User: The target is a bacterial DUF7662 domain-containing protein, possibly just one domain of it: MSKYDPLREWLANAPVHSGEETLSFSQIEILLGFSLPASATHHRAWWANPSSDGYHPYAQSWLVAGWQVDTVDQSQQWVRFRRRKKTQ

The starting nanobody, numbered sequentially along its chain, is: QVQLQESGGGLVQAGGSLRLSCAASGSSITRLLTGWYRQAPGKEREFVAGIFGERLIEYADSVKGRFTISRDNAKNTVYLQMNSLKPEDTAVYYCAVEDLSDVKAGGFRPEDFDYWGQGTQVTVSS

Predicted structure:
Amino acid sequence: MSKYDPLREWLANAPVHSGEETLSFSQIEILLGFSLPASATHHRAWWANPSSDGYHPYAQSWLVAGWQVDTVDQSQQWVRFRRRKKTQ
Amino acid sequence: QVQLQESGGGLVQAGGSLRLSCAASGSSITRLLTGWYRQAPGKEREFVAGIFGERLIEYADSVKGRFTISRDNAKNTVYLQMNSLKPEDTAVYYCAVEDLSDVKAGGFRPEDFDYWGQGTQVTVSS
Repeated sequence: MSKYDPLREWLANAPVHSGEETLSFSQIEILLGFSLPASATHHRAWWANPSSDGYHPYAQSWLVAGWQVDTVDQSQQWVRFRRRKKTQ
Repeated sequence: QVQLQESGGGLVQAGGSLRLSCAASGSSITRLLTGWYRQAPGKEREFVAGIFGERLIEYADSVKGRFTISRDNAKNTVYLQMNSLKPEDTAVYYCAVEDLSDVKAGGFRPEDFDYWGQGTQVTVSS
């Protein structure tokens, strides 16, 4: 799959009552086992939630797990994920 | 709350082997940073080995090549296989865990861990 699969698994295995997961960039690097690219720090688009783009392996990690980025703070280096709402 | 139960300690001759177990309940080890620490009489607690996921494994220099940390997700248990034991390995061994999202500094510092086992004695005779 992708080197970002550990983030997908973290979110997929989140406790069922948890509606949000906040991780610092350093916590994500521990989770992944490698450093985030400079784009994660400098380009807000790296954290976007694309719906129609054909290839975004990093975003696929949270989107496939049923989560989306809610908030990112690149100066303080953390990101908050929230579960995606189901269509009724 | 996470609870930890260490086992596997004992008395062994130098050159021998032991396997320590740290069984967790209350949380999945797949979410936990898990470390093994040891404390000899009159010394400060020191890092031995740590694990998170499939890729983050660290060892203290003094145990590299002799000790192996591993985990069994189905049993929710982390192991420390200790080979080629030396008298200086004599200590009480503790496992500790912390959910990755609660670790502020990263790495395996003892002050980053809230949940500790009661310890298991390892004694290596010459």

Where does it sit?

Advisor: On a largely helical patch around target W10, Q27, I30 and L31, beside E21 on a strand. All structures and binding changes here are computational predictions, not observations.

User: Nanobody F52 lies against target I30 and L31, L56 grazes target I30, and S101 touches target W10 and makes a backbone hydrogen bond to Q27. Which way does binding move with F52→Y, L56→Y and S101→T?

Advisor: Downward, by prediction, so the start remains our reference, the best design so far. No reliable pose emerges to show which mutation is responsible.

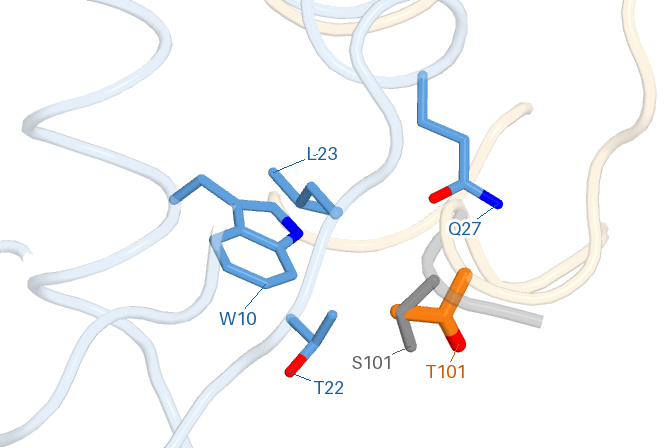
S101→T near target W10 and Q27, with the old side chain gray, the new one orange and target residues blue. Only one of the repeated predictions is pictured each time, with dashes for its possible hydrogen bonds; a bond that most other predictions lack is treated as absent in the text.

User: T30 in CDR1 has no steady contact. Does a mutant pairing T30→V with L56→Y retain less affinity than the reference?

Advisor: No, predicted affinity is about the same, and the reference stays. V30 meets target E9 and Y56 meets target I30, but nanobody L100 loses its I30 contact, perhaps offsetting the gains.

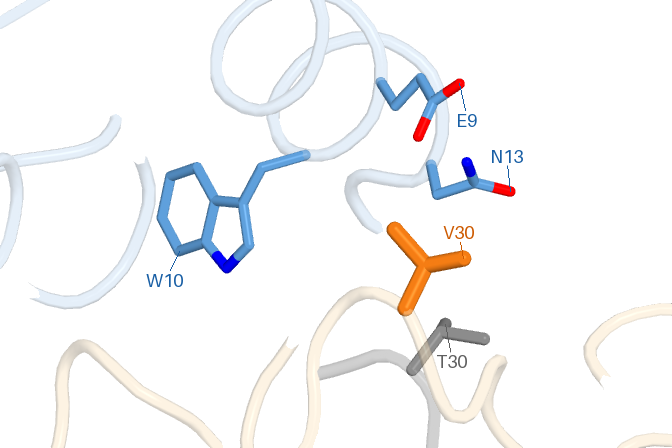
T30→V beside target E9, W10 and N13.

User: L33 has no steady contact either. Categorise L33→S with F52→Y and S101→A: affinity-enhancing, reducing or neutral?

Advisor: Strongly affinity-reducing, the model predicts, with no dependable pose. Altered packing at target I30 or W10 could contribute, as could lost support for CDR1.

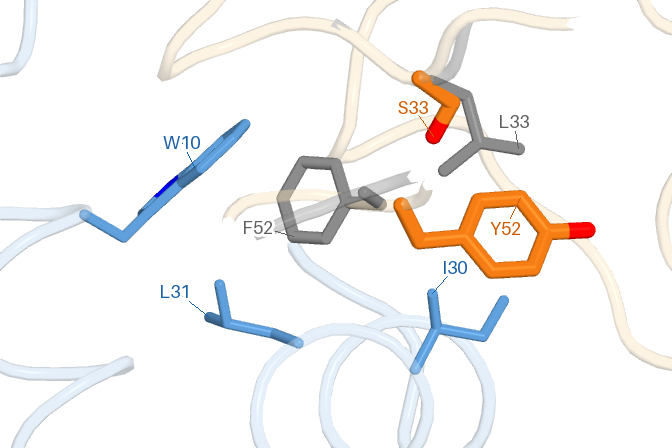
F52→Y and L33→S, overlaid on the reference pose near target W10, I30 and L31.

User: L100 in CDR3 nestles among target W10, Q27, I30 and L31, with a backbone hydrogen bond to Q27. Up, down or flat for F52→K with L100→G?

Advisor: Predicted binding goes down. The pose is uncertain, but glycine removes a hydrophobic side chain and lysine brings charge to a greasy patch, both plausible costs.

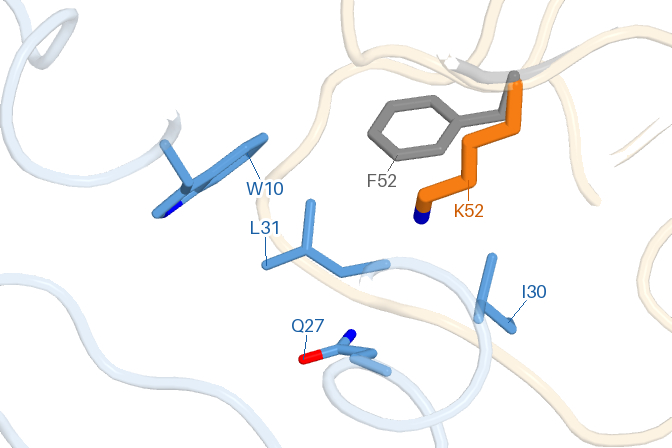
F52→K, overlaid on the reference pose near target I30 and L31.

User: Neither T34 nor P110 steadily touches the target. True or false: T34→P with P110→V would favor binding.

Advisor: False; it is predicted to disfavor binding heavily, leaving no trustworthy pose. Contacts don't explain this, though adding one proline and removing another may distort the nanobody's backbone.

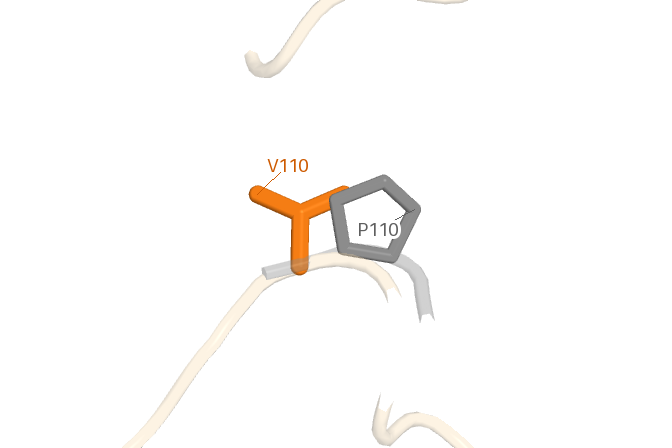
P110→V, overlaid on the reference pose, with no target residue close enough to draw.

User: S101 engages target W10 and Q27, while F113 has no steady contact. Does S101→T with F113→M do anything to binding?

Advisor: Yes, it strengthens predicted binding, and this mutant becomes the reference. T101 keeps the same contacts and M113 gains none. Threonine's extra methyl might fit target W10 more snugly, or methionine might settle CDR3, but their effects can't be separated.

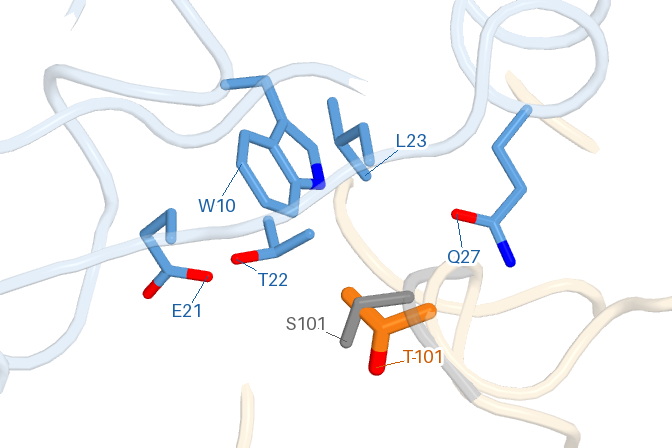
S101→T beside target W10, L23 and Q27.

User: V103 makes a backbone hydrogen bond to target Q27, and L56 skims target I30. Which direction for L56→Y with V103→A?

Advisor: Sharply downward in the prediction, without a reliable pose. Tyrosine was tolerated at 56 in an earlier pairing, so suspicion leans toward alanine, which could keep the backbone bond but may support the loop less well.

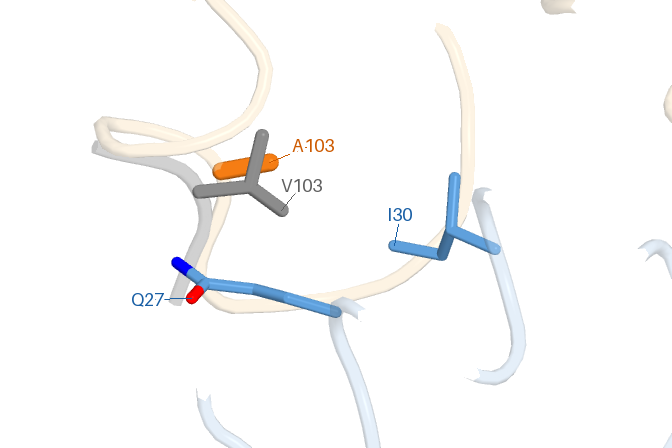
V103→A beside target Q27 and I30.

User: G106 brushes target I30, which nanobody F52 also covers. Does F52→Y with G106→A retain less affinity?

Advisor: Yes, far less is predicted, and the placement is unresolved. The added hydroxyl or methyl might crowd this part of the interface.

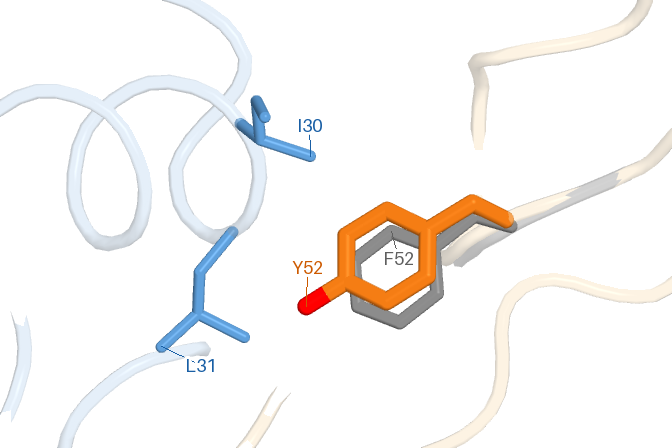
F52→Y, overlaid on the reference pose beside target I30 and L31.

User: T30 now lightly touches target W10 and N13, and M113 has no steady partner. How would you categorise T30→S with M113→F?

Advisor: As strongly affinity-reducing in the model, with no convincing pose. Serine drops a methyl near the target, while phenylalanine undoes half of the earlier successful pair. Either could matter.

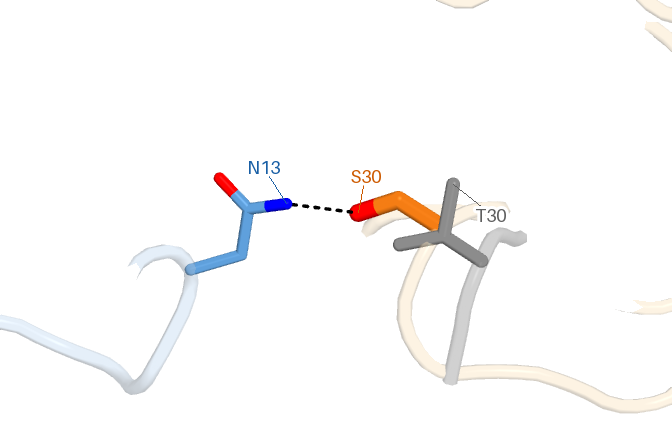
T30→S beside target N13.

User: R31 rests on target W10 and forms a salt bridge with E21. F52 and L100 cover the hydrophobic patch, with L100 now reaching target L23 too. Up, down or flat for R31→I, F52→L and L100→Q?

Advisor: Far down, as computed. No pose is dependable, but isoleucine cannot form the salt bridge, and polar glutamine probably suits the hydrophobic patch poorly.

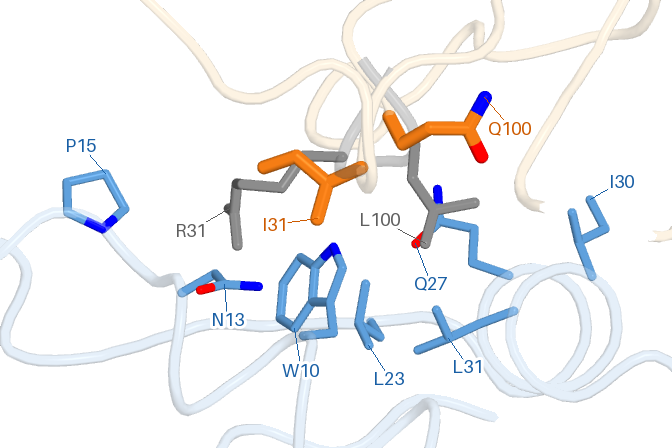
L100→Q and R31→I, overlaid on the reference pose near target W10, N13, L23 and Q27.

User: D102 grazes target Q27, and G106 grazes target I30. True or false: D102→N and G106→F, with L100→F in that patch, would favor binding.

Advisor: False; predicted binding is essentially unchanged, and the reference stays. F100 keeps leucine's contacts, suggesting room for an aromatic ring. N102 has no steady contact, F106 leans on target I30, and nanobody R31 gains target A14, without net benefit.

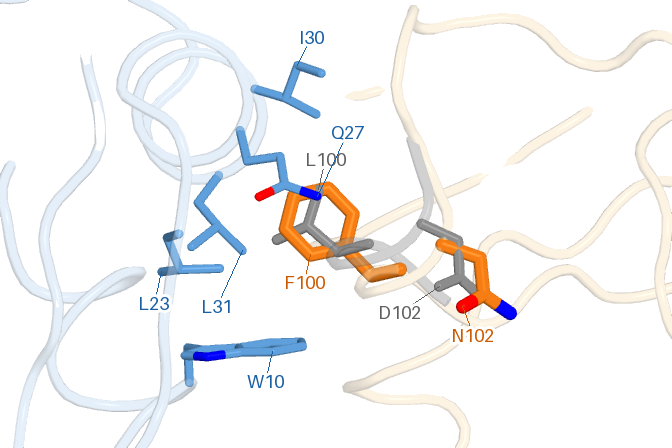
L100→F and D102→N near target W10, L23, Q27, I30 and L31.

User: L56 and G106 both skim target I30, beside the patch that nanobody L100 fills. Do L56→I, L100→I and G106→D do anything?

Advisor: Yes, they greatly weaken predicted binding, and no clear pose results. Isoleucine branches nearer the backbone than leucine or phenylalanine and may fit poorly at 100, though the other mutations could share the blame.

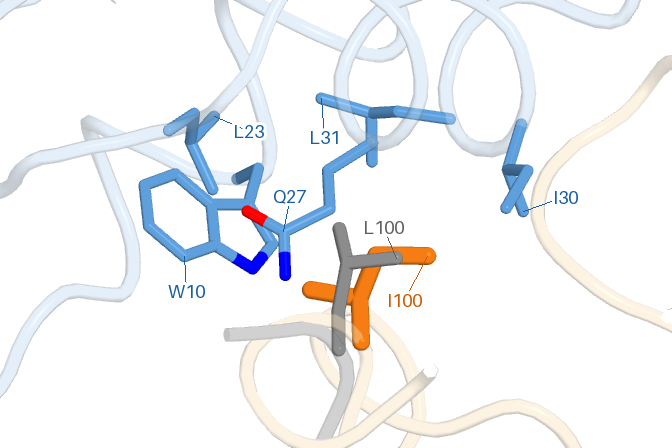
L100→I among target W10, L23, Q27, I30 and L31.

User: Which way does binding go with F52→D and V103→A, changing the ring against target I30 and L31 and a residue bonded to Q27?

Advisor: Steeply downward, the model says, with the pose uncertain. Aspartate would put charge against hydrophobic side chains, and V103→A again appears in a losing mutant, though never alone.

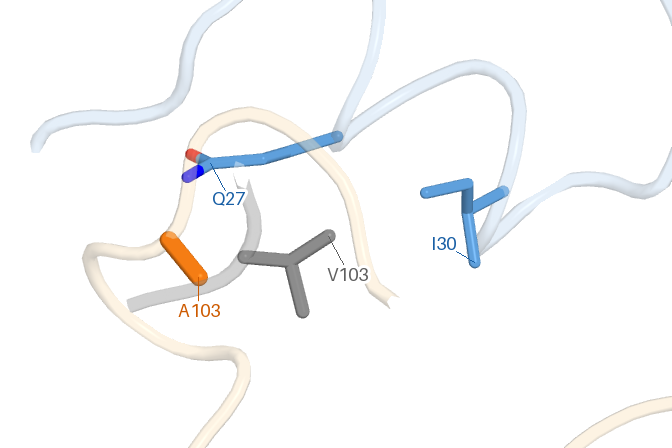
V103→A, overlaid on the reference pose near target Q27 and I30.

User: G53 has no steady contact, T30 brushes target W10 and N13, and G106 brushes target I30. Does a mutant with T30→V, G53→S and G106→E retain less affinity?

Advisor: No, it is predicted to hold more and becomes the reference. V30 sits against target N13, S53 lightly touches target L31 and L32, and E106 has no steady contact. Nanobody S28 and R31 also gain target N13, and R31 gains A14, while nanobody F52 loses target L31. Closer seating of CDR1 may explain the gain, but no single mutation earns the credit.

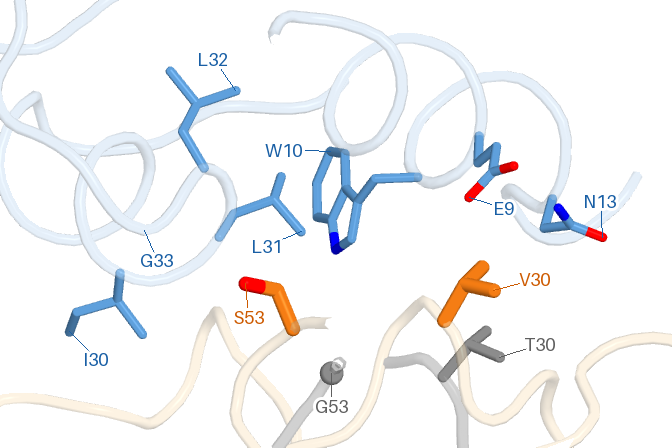
T30→V and G53→S near target E9, N13, L31 and L32.

User: R31 now touches target W10, N13 and A14, hydrogen-bonds to W10's backbone and pairs with E21. R55 lies against target K3. Up, down or flat for R31→W with R55→F?

Advisor: Predicted binding is far down, with no credible pose. Tryptophan cannot replace arginine's charge opposite target E21, a likely cost, although the effect of R55→F is unknown.

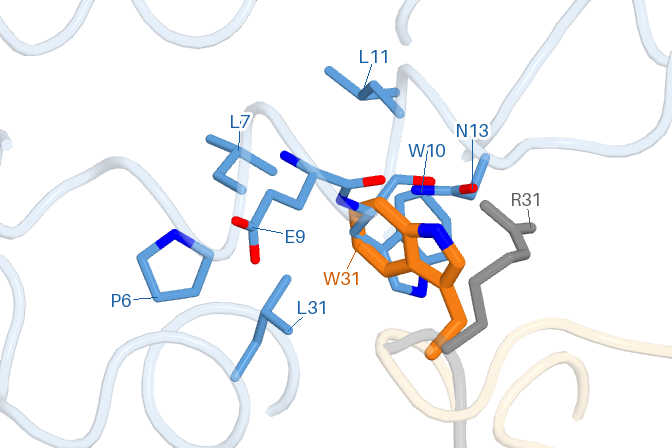
R31→W, overlaid on the reference pose near target E9, W10 and N13.

User: F52 now rests on target I30, and L56 on target I30 and G33. True or false: F52→Y with L56→N would favor binding.

Advisor: True, by a large predicted margin, making this the reference. Y52 keeps target I30, while N56 hydrogen-bonds to that residue's backbone and still touches G33. Nanobody S53 gains packing with target P6 and L31, and R55 with target P6, though L100 loses target I30. Asparagine's amide may anchor CDR2. Tyrosine appeared earlier only in losing mutants, so either its companions were at fault or its value depends on context.

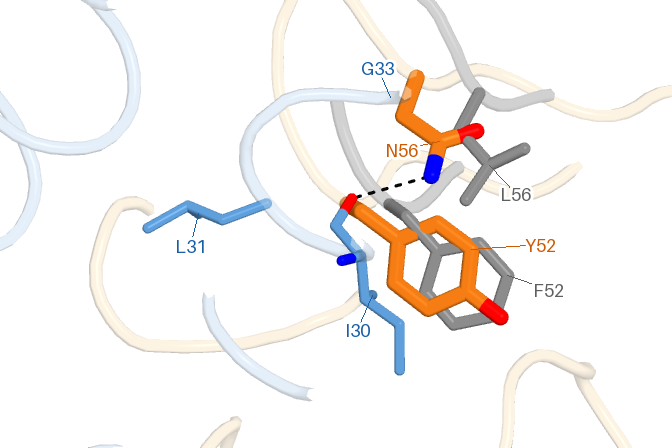
L56→N and F52→Y beside target I30, L31 and G33.

User: V30 touches target E9 and N13, Y52 touches target I30, and E54 sits near the like charge of target E9. Do V30→A, Y52→L and E54→Y change anything?

Advisor: Yes, they weaken computed binding greatly. A30 keeps target N13 but loses E9, L52 only grazes target I30 and L31, and Y54 meets target P6. Lost packing from the smaller side chains probably outweighs any relief of repulsion.

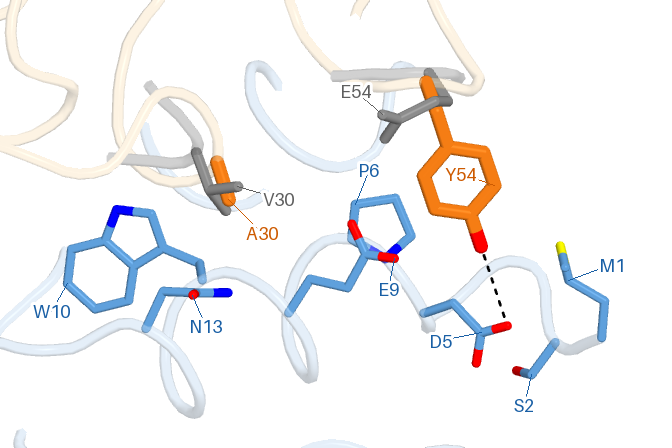
V30→A and E54→Y near target P6, E9 and N13.

User: S53 contacts target P6 and L31 and hydrogen-bonds to L31's backbone. R31 still pairs with target E21, and E54 remains near target E9. Which direction for R31→L, S53→P and E54→P?

Advisor: Sharply downward by prediction, with no reliable pose. Leucine forfeits the salt bridge, and consecutive prolines may bend CDR2 away from its contacts.

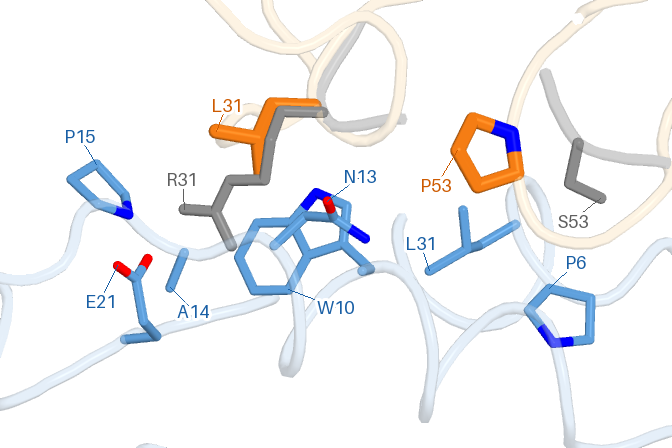
R31→L and S53→P, overlaid on the reference pose near target P6, W10, E21 and L31.

User: Which design comes out best overall?

Advisor: The one carrying T30→V, F52→Y, G53→S, L56→N, S101→T, G106→E and F113→M. Its interface is confidently modelled, and its predicted binding is far better than the start's.

Its sequence is: QVQLQESGGGLVQAGGSLRLSCAASGSSIVRLLTGWYRQAPGKEREFVAGIYSERNIEYADSVKGRFTISRDNAKNTVYLQMNSLKPEDTAVYYCAVEDLTDVKAEGFRPEDMDYWGQGTQVTVSS

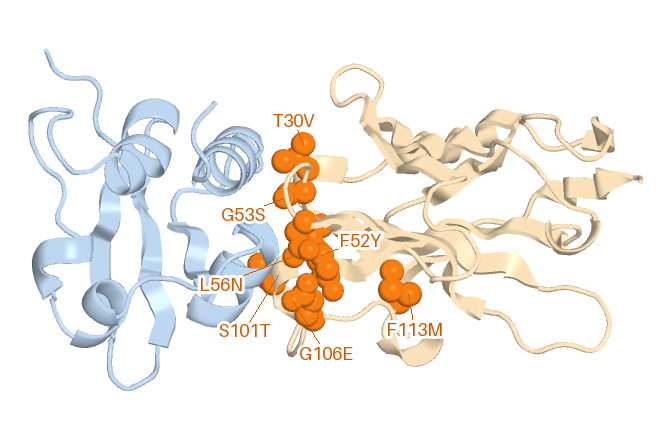
The final complex, with the target pale blue, the nanobody pale orange and side chains that differ from the start as orange spheres.

User: What does this target want from a binder?

Advisor: In CDR1, the predictions favor arginine at 31, lying across target W10 and pairing with E21, and valine at 30 against target E9 and N13. In CDR2, they favor an aromatic at 52 on target I30, with small polar residues at 53 and 56 bonding to the backbone of target L31 and I30.

In CDR3, they favor leucine or phenylalanine at 100 in the hydrophobic patch, threonine at 101 against target W10, and backbone bonds from 100, 101 and 103 to target Q27. E106 touches target I30 in the final model, while any benefit from M113 seems indirect.

They disfavor replacing R31, putting charge at 52, making 100 tiny or polar, trimming V103 and adding prolines in or beside CDR1 and CDR2. Each preference is an inference, because the mutations always come in combination.